Fitting a minibinder to a mixed surface on a transposase

How does a small protein grip a surface that is greasy in one place and charged in the next? This site on a transposase combines a loop bearing hydrophobic side chains, strands rich in arginine, and a helix that mixes small nonpolar residues with polar ones. Covering nonpolar groups is usually favorable, but any charge pulled away from water needs a suitable partner in return.

The target sequence, which may be a single domain of the transposase, is: MTIRSRRETITFKHPVRIRGIERQLPAGGYEVVTDEEMIEGLSFASWRRIATMITVPSEGVHGATELLSIGSVDLADAQAADAQIANASAVP

The starting design is a helical minibinder of 88 residues: SEAELAEAERYVARAEVIYRQVDENGEKEEDAPPIASPSKAIREVLAIFLAGDPELFLDMASSLARQNLEAARELLEAMRRIVRKARQ

A model of the two together, with the target as the first chain:
């Protein structure tokens, strides 16, 4: 059983609200950490996400961050919505 | 149904975001061997899309894109074709 963690930066061009996070997140880059487990029995290497966490600034401590658990599909949906807003809001 | 069509369109939107991110960031699946049969890999992910498992689809589509972005784009086109036919 192989478990790994992946890190990536997700950038939102507009303020975003993600299911499971009650506050609106300002536009900007956020580090996302995903724990993954290999899926067996497929013709190519594939990894199942078993935990998805986003690093956000803590409201109570200057310079501190907190790691909040979210749904991977909810994150992808937020990214898709942000992309649609960027297209509509790009009017100069 | 319109609900099923809207759900399928959400899979397409998720895949588009992921593939754009992988392409722009140059994301690769390190230590993975080259995919021996891209067409078989595409069929495996497409089966999950048709089964309606959003978390597994997202995971498999993401892995495919990091290993063979061209195959991932072929999958996306196949999904778009399915959605277009369902609208008819």
């Amino acid at each position: 059983m192989t478990i790994r963690s992946r890190r990536e930066t997700i950038t939102f061009k507009h303020p975003v609200r993600i299911r499971g996070i009650e506050r609106q997140l300002p536009a900007g880059g956020y580090e996302v950490v995903t724990d993954e487990e290999m899926i067996e029995g497929l013709s190519f290497a594939s990894w199942r996400r078993i935990a998805t966490m986003i690093t956000v600034p803590s409201e109570g401590v200057h310079g501190a961050t907190e790691l909040l658990s979210i749904g991977s599909v909810d994150l992808a949906d937020a990214q898709a919505a942000d992309a649609q807003i960027a297209n509509a809001s790009a009017v100069p | 149904s319109e609900a099923e069509l809207a759900e399928a369109e959400r899979y397409v939107a998720r895949a588009e975001v992921i593939y754009r991110q992988v392409d722009e960031n140059g994301e690769k699946e390190e230590d993975a061997p080259p995919i021996a049969s891209p067409s078989k890999a595409i069929r495996e992910v497409l089966a999950i899309f048709l089964a309606g498992d959003p978390e597994l689809f997202l995971d498999m589509a993401s892995s495919l894109a990091r290993q063979n972005l061209e195959a991932a784009r072929e999958l996306l086109e196949a999904m778009r074709r399915i959605v277009r036919k369902a609208r008819q």

All structures and shifts in binding described here are computed, not measured. Each candidate is made from the best design so far, called the parent, and compared with it.

Does binding survive the change of Val17 to Leu intact? No, it is predicted to weaken. In the binder's first helix, either side chain rests against the target's Gln79 and Ala80. With leucine, however, binder Gln21 loses its hydrogen bonds to target Glu8 and Gln79, and binder Arg14 loses contact with target Ala76. The longer side chain may push its neighbors out of position. Valine stays.

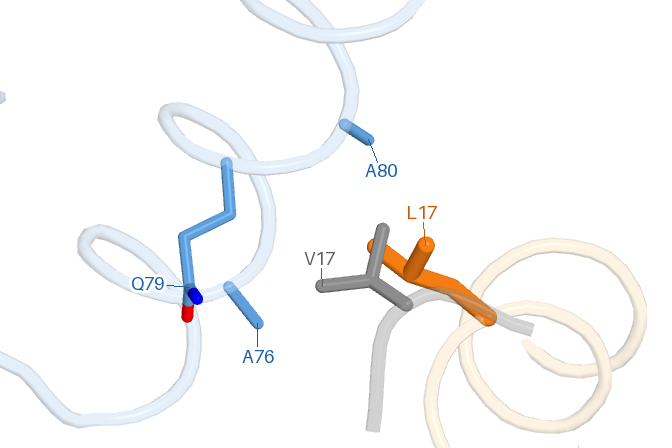
Val17 to Leu beside target Ala76, Gln79 and Ala80, with the old side chain in gray, the new one in orange and target residues in blue. Throughout, dashed lines are the polar contacts of just the one model drawn; the text counts only contacts that most of the models share.

Does Ser62 to Arg bring about stronger binding than the parent's? Yes, stronger binding is predicted. The serine, in the binder's third helix, hydrogen-bonds to target Arg49. Arginine instead lies against Arg49 and reaches target Ser72 with a hydrogen bond. Arginines can stack despite their shared charge, and the added contact may outweigh both the repulsion and some losses elsewhere, including the salt bridge from binder Glu27 to target Arg6. Arg62 is carried forward.

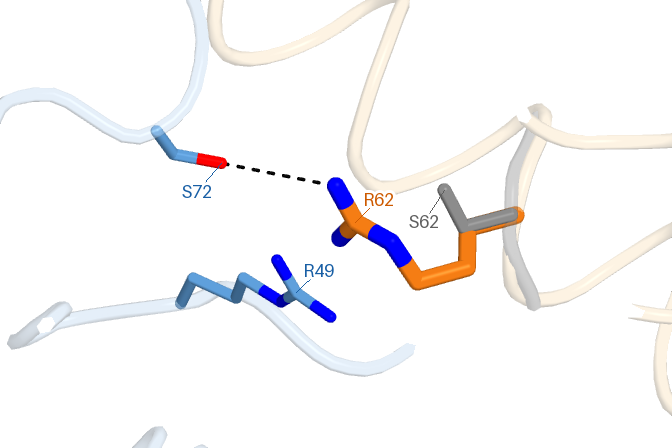
Ser62 to Arg, with target Arg49 and Ser72.

Is binding impaired by Leu56 to Ile? Yes, and severely, according to the prediction. This third-helix leucine only grazes target Ile39, and isoleucine only brushes target Arg48, so the direct contacts explain little. Elsewhere, binder Arg14, Gln21 and Met60 lose their respective contacts with target Val73, Glu8 and Phe44. Isoleucine branches close to the backbone, which may alter how the helix sits. The parent keeps Leu56.

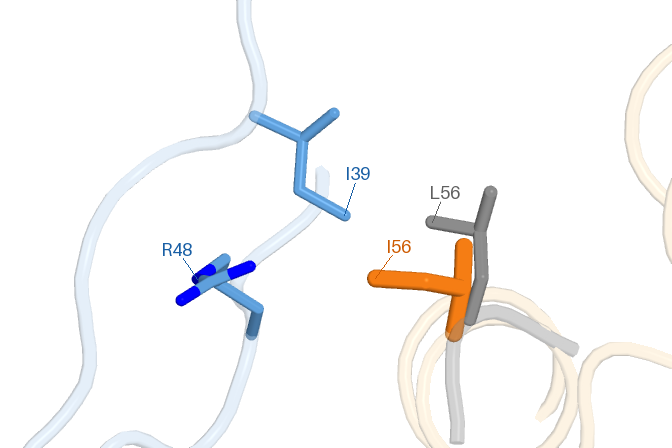
Leu56 to Ile, with target Ile39 and Arg48.

If Met60 to Leu were adopted, would it be worth keeping? Yes, predicted binding improves with it. From the third helix, methionine touches both Leu42 and Phe44 in the target's loop. Leucine retains only Leu42, and binder Ser63 also gives up its hydrogen bond to target Ser46. The contacts do not explain the gain, though a less flexible side chain may cost less to hold in place. Leu60 joins the parent.

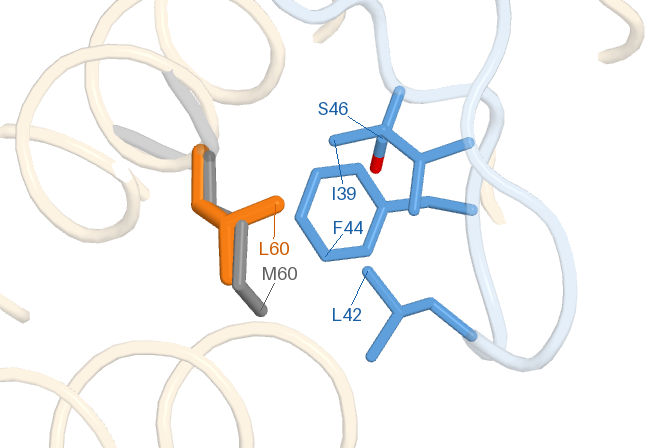
Met60 to Leu among target Ile39, Leu42, Phe44 and Ser46.

Would Glu44 to Met make the binder better? Probably not; it looks worse in the model. The glutamate, in the binder's second helix, sits against target Leu42 and Ser43 and hydrogen-bonds to both the side chain and backbone of that serine. Methionine touches target Leu42 and Phe44 without those bonds, and binder Leu60 loses its hold on Leu42. Even this greasy loop seems to reward a polar partner, and the glutamate remains.

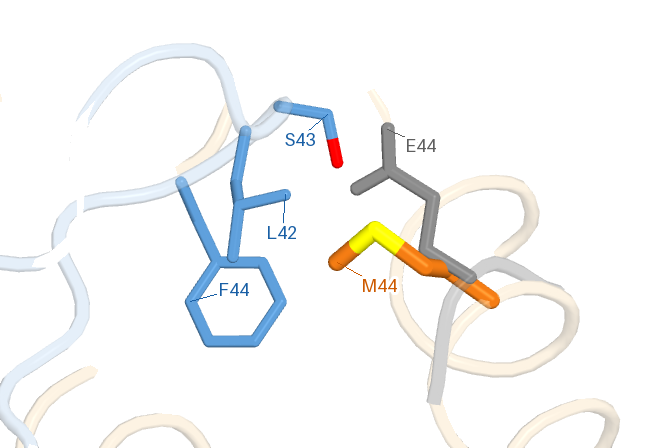
Binder Glu44 to Met, with target Leu42, Ser43 and Phe44.

Does binding come through Leu64 to Glu intact? No, computed binding weakens sharply. Both versions of this third-helix residue contact target Phe44, but glutamate puts a charge against the aromatic ring where leucine offers a hydrocarbon surface. That is plausibly a poor fit, and a new salt bridge from binder Arg66 to target Glu8 does not make up the loss. The change is dropped.

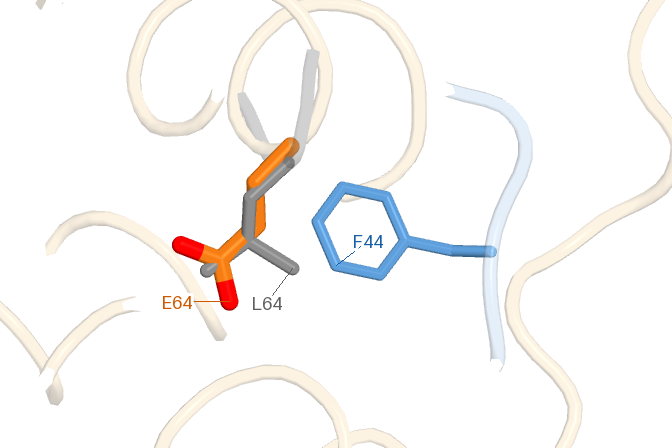
Leu64 to Glu beside target Phe44.

Does Arg66 to Tyr give stronger binding than the parent has? No, binding is expected to weaken. This third-helix arginine looks uncomfortable near the target's Arg4, Arg6 and Arg49, yet it lies against Arg6 and forms a salt bridge with target Glu36. Tyrosine keeps the Arg6 contact while removing both the repulsion and the bridge. The bridge may be the more important of the two. Arg66 stays.

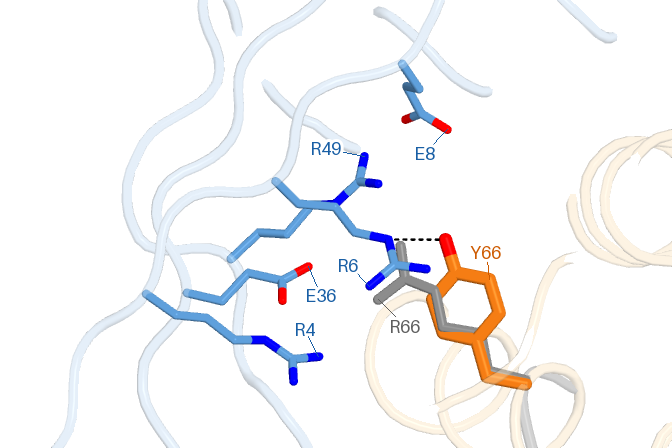
Arg66 to Tyr among target Arg4, Arg6, Glu8, Glu36 and Arg49.

Is binding impaired by Ser63 to Asn? Yes, modelled binding suffers. The serine, also in the third helix, touches target Ser46 and hydrogen-bonds to the backbone of target Trp47. Asparagine preserves both interactions and adds packing against Trp47, so the contacts leave the decline unexplained. Perhaps a small residue fits more easily this close to the target's backbone. Ser63 is retained.

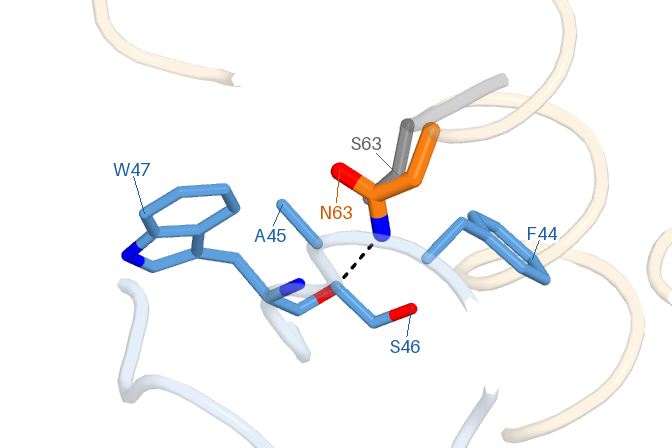
Ser63 to Asn, with target Phe44, Ala45, Ser46 and Trp47.

If Leu64 to Met were adopted, would it earn its place? No, predicted binding declines steeply. Methionine still meets target Phe44, but along the same helix binder Leu58 loses contact with target Val73 and Ala76, and binder Ser63 with target Ser46. Since a charged and a nonpolar replacement both fare badly, leucine's shape probably matters as well as its hydrophobicity. The parent keeps Leu64.

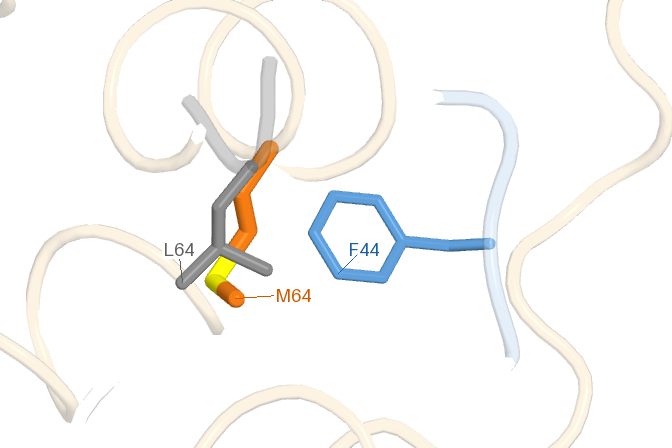
Leu64 to Met beside target Phe44.

Would Arg14 to Asn make the binder better? Probably not; the prediction is worse. In the first helix, arginine leans on target Val73 and forms a salt bridge with target Asp77. The shorter asparagine touches target Ala76 instead and offers Asp77 a neutral hydrogen bond. Lost reach or lost charge could be responsible, and this candidate cannot separate them. It is set aside.

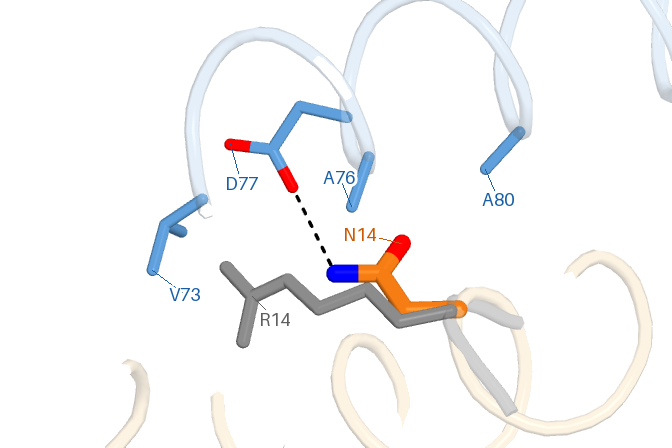
Arg14 to Asn, with target Val73, Ala76, Asp77 and Ala80.

Does binding survive Glu29 to Lys, Pro33 to Asp and Leu58 to Ile together? No, it is predicted to weaken greatly. Glu29, in a binder loop, pairs with target Arg4 and touches target Trp47, although it lies near the like charge of target Glu36. Lysine makes no lasting contact there. Binder loop position 33 has no stable contact before or after. In the third helix, Ile58 keeps leucine's contact with target Val73 but loses Ala76. A new salt bridge from binder Arg62 to target Glu8 does not rescue the candidate. No single change can be blamed, and none is kept.

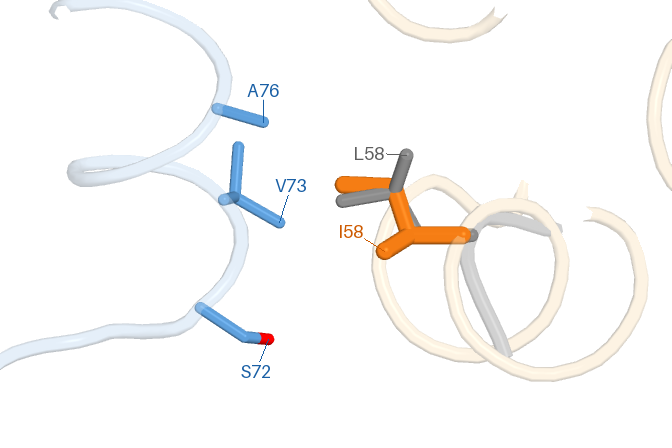
Leu58 to Ile, with target Ser72, Val73 and Ala76.

Does Arg14 to Trp bring about stronger binding than the parent's? Yes, the computed binding is stronger. Tryptophan gives up the salt bridge to target Asp77 but hydrogen-bonds to the same residue, and its broad ring covers target Val73, Ala76 and Asp77. A positive charge is evidently not essential here. Asparagine also supplies a hydrogen bond and does worse, so coverage of the target helix is the likelier advantage. Trp14 is carried forward.

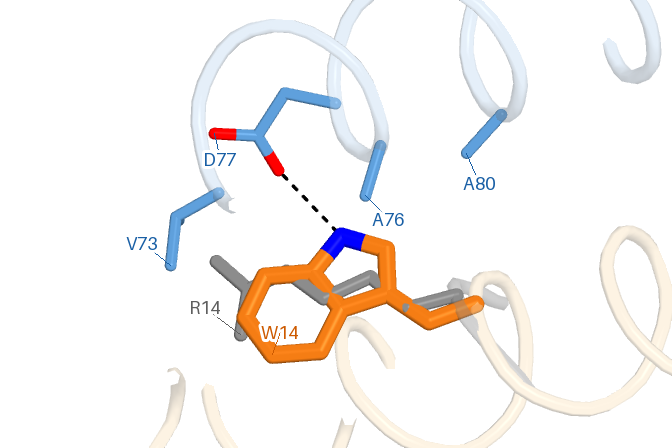
Arg14 to Trp, with target Val73, Ala76, Asp77 and Ala80.

Is binding impaired by combining Ile42 to Arg, Ala78 to Glu and Ala86 to Arg? Not at all; it is predicted to be enhanced. Position 42 lies in the binder's second helix and the others in its fourth, and none holds a contact with the target before or after. The new charges might affect the binder's own fold or its long-range electrostatics, but the interface offers no explanation. All three changes enter the parent, with their individual effects unknown.

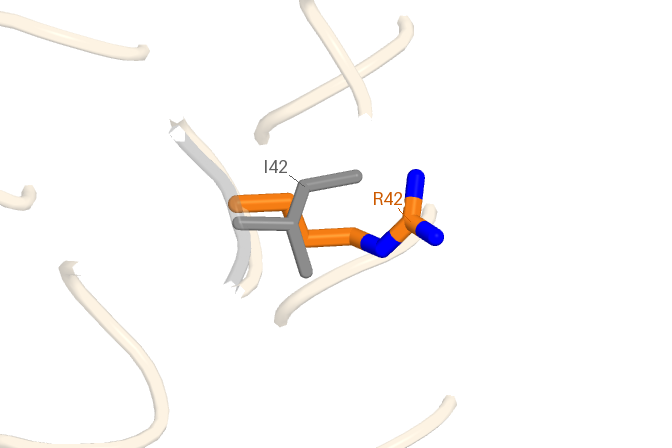
Binder Ile42 to Arg, with no target residue near enough to be drawn.

If Glu55 to His were adopted, would it be worth keeping? Not especially; predicted binding barely moves. Either side chain reaches target Val73 from the third helix, and a salt bridge between binder Glu29 and target Arg6 disappears at little apparent cost. This position does not seem to depend on a negative charge. With no clear gain, Glu55 stays.

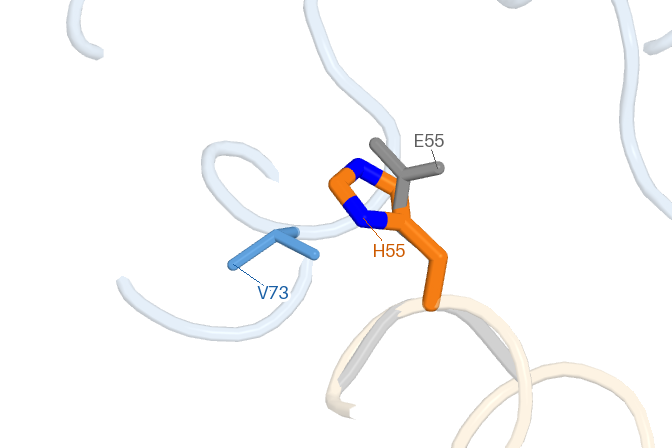
Glu55 to His beside target Val73.

Would Arg66 to Glu make the binder better? Probably not; modelled binding looks worse. Glutamate replaces the repulsion from the target's arginines with a salt bridge to Arg6, but forfeits the bridge to target Glu36. Nearby, binder Asp59 gains a bridge to target Arg49, while binder Arg62 stops lying against Arg49, pairs with target Glu8 and comes near the positive Arg6. Tyrosine loses the Glu36 pairing too, which suggests that it matters, although the rearrangement may also contribute. The parent keeps Arg66.

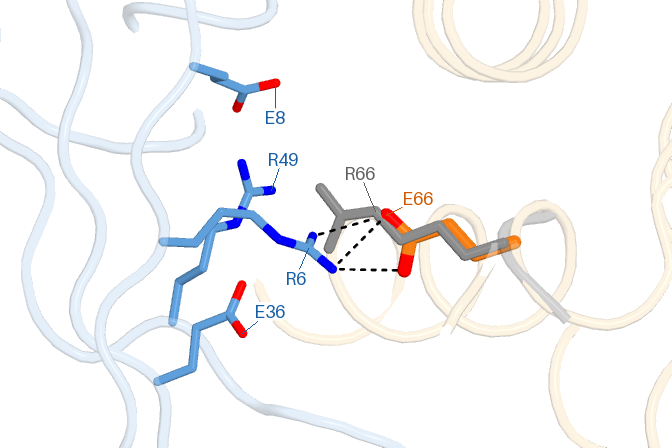
Arg66 to Glu among target Arg6, Glu8, Glu36 and Arg49.

Does binding survive Leu60 to Pro intact? No, the prediction is far worse. Leucine rests against target Leu42, whereas the proline candidate cannot be placed reliably on the target, so its contacts are unknown. Proline lacks the backbone hydrogen that a helix uses for bonding, and it probably distorts the third helix, which carries much of the interface. Leu60 remains.

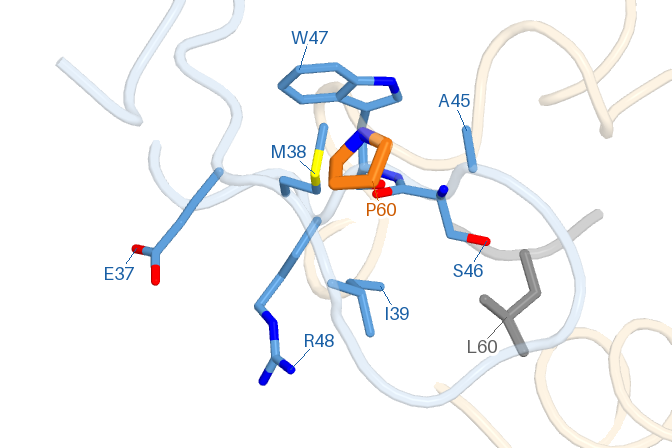
Leu60 to Pro, laid onto the parent's pose, with target residues including Ile39, Ser46, Trp47 and Arg48.

The best design overall combines Arg14 to Trp, Ile42 to Arg, Met60 to Leu, Ser62 to Arg, Ala78 to Glu and Ala86 to Arg. It is predicted to bind far better than the starting design, and its interface is modelled with confidence.

Its sequence is: SEAELAEAERYVAWAEVIYRQVDENGEKEEDAPPIASPSKARREVLAIFLAGDPELFLDLARSLARQNLEAARELLEEMRRIVRKRRQ

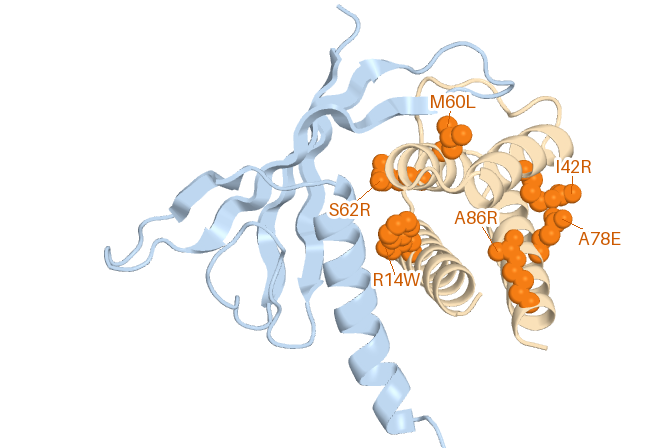
The whole final complex, with the target in pale blue, the binder in pale orange and side chains that differ from the start as orange spheres.

So what does this target want from a binder? Against the target's helix, the predictions favor a broad side chain that can donate a hydrogen bond at binder position 14, as tryptophan does, and a compact valine at 17. Binder Leu58 adds nonpolar contact, and binder Arg10 pairs with target Asp77. Against the target's Leu42, Ser43 and Phe44, they favor leucines at binder positions 60 and 64, with a glutamate at 44 to bond to the serine. Along the target's strands, they favor a small serine at binder position 63 and long arginines at 62 and 66, the former lying against target Arg49 and the latter reaching target Glu36. Binder Glu29 supplies a countercharge for target Arg4 and Arg6. Away from the interface, the charged residues at binder positions 42, 78 and 86 are supported only as a set.

The predictions argue against proline within the third helix, against trading the hydrogen bonds of binder Glu44 for nonpolar contact, and against reversing the charge at 66 merely because the nearby target surface is mostly positive. They also discourage treating similar side chains as interchangeable: leucine at binder position 17, isoleucine at 56 and methionine at 64 all look like mild changes, yet each lowers predicted binding, the last two by a wide margin.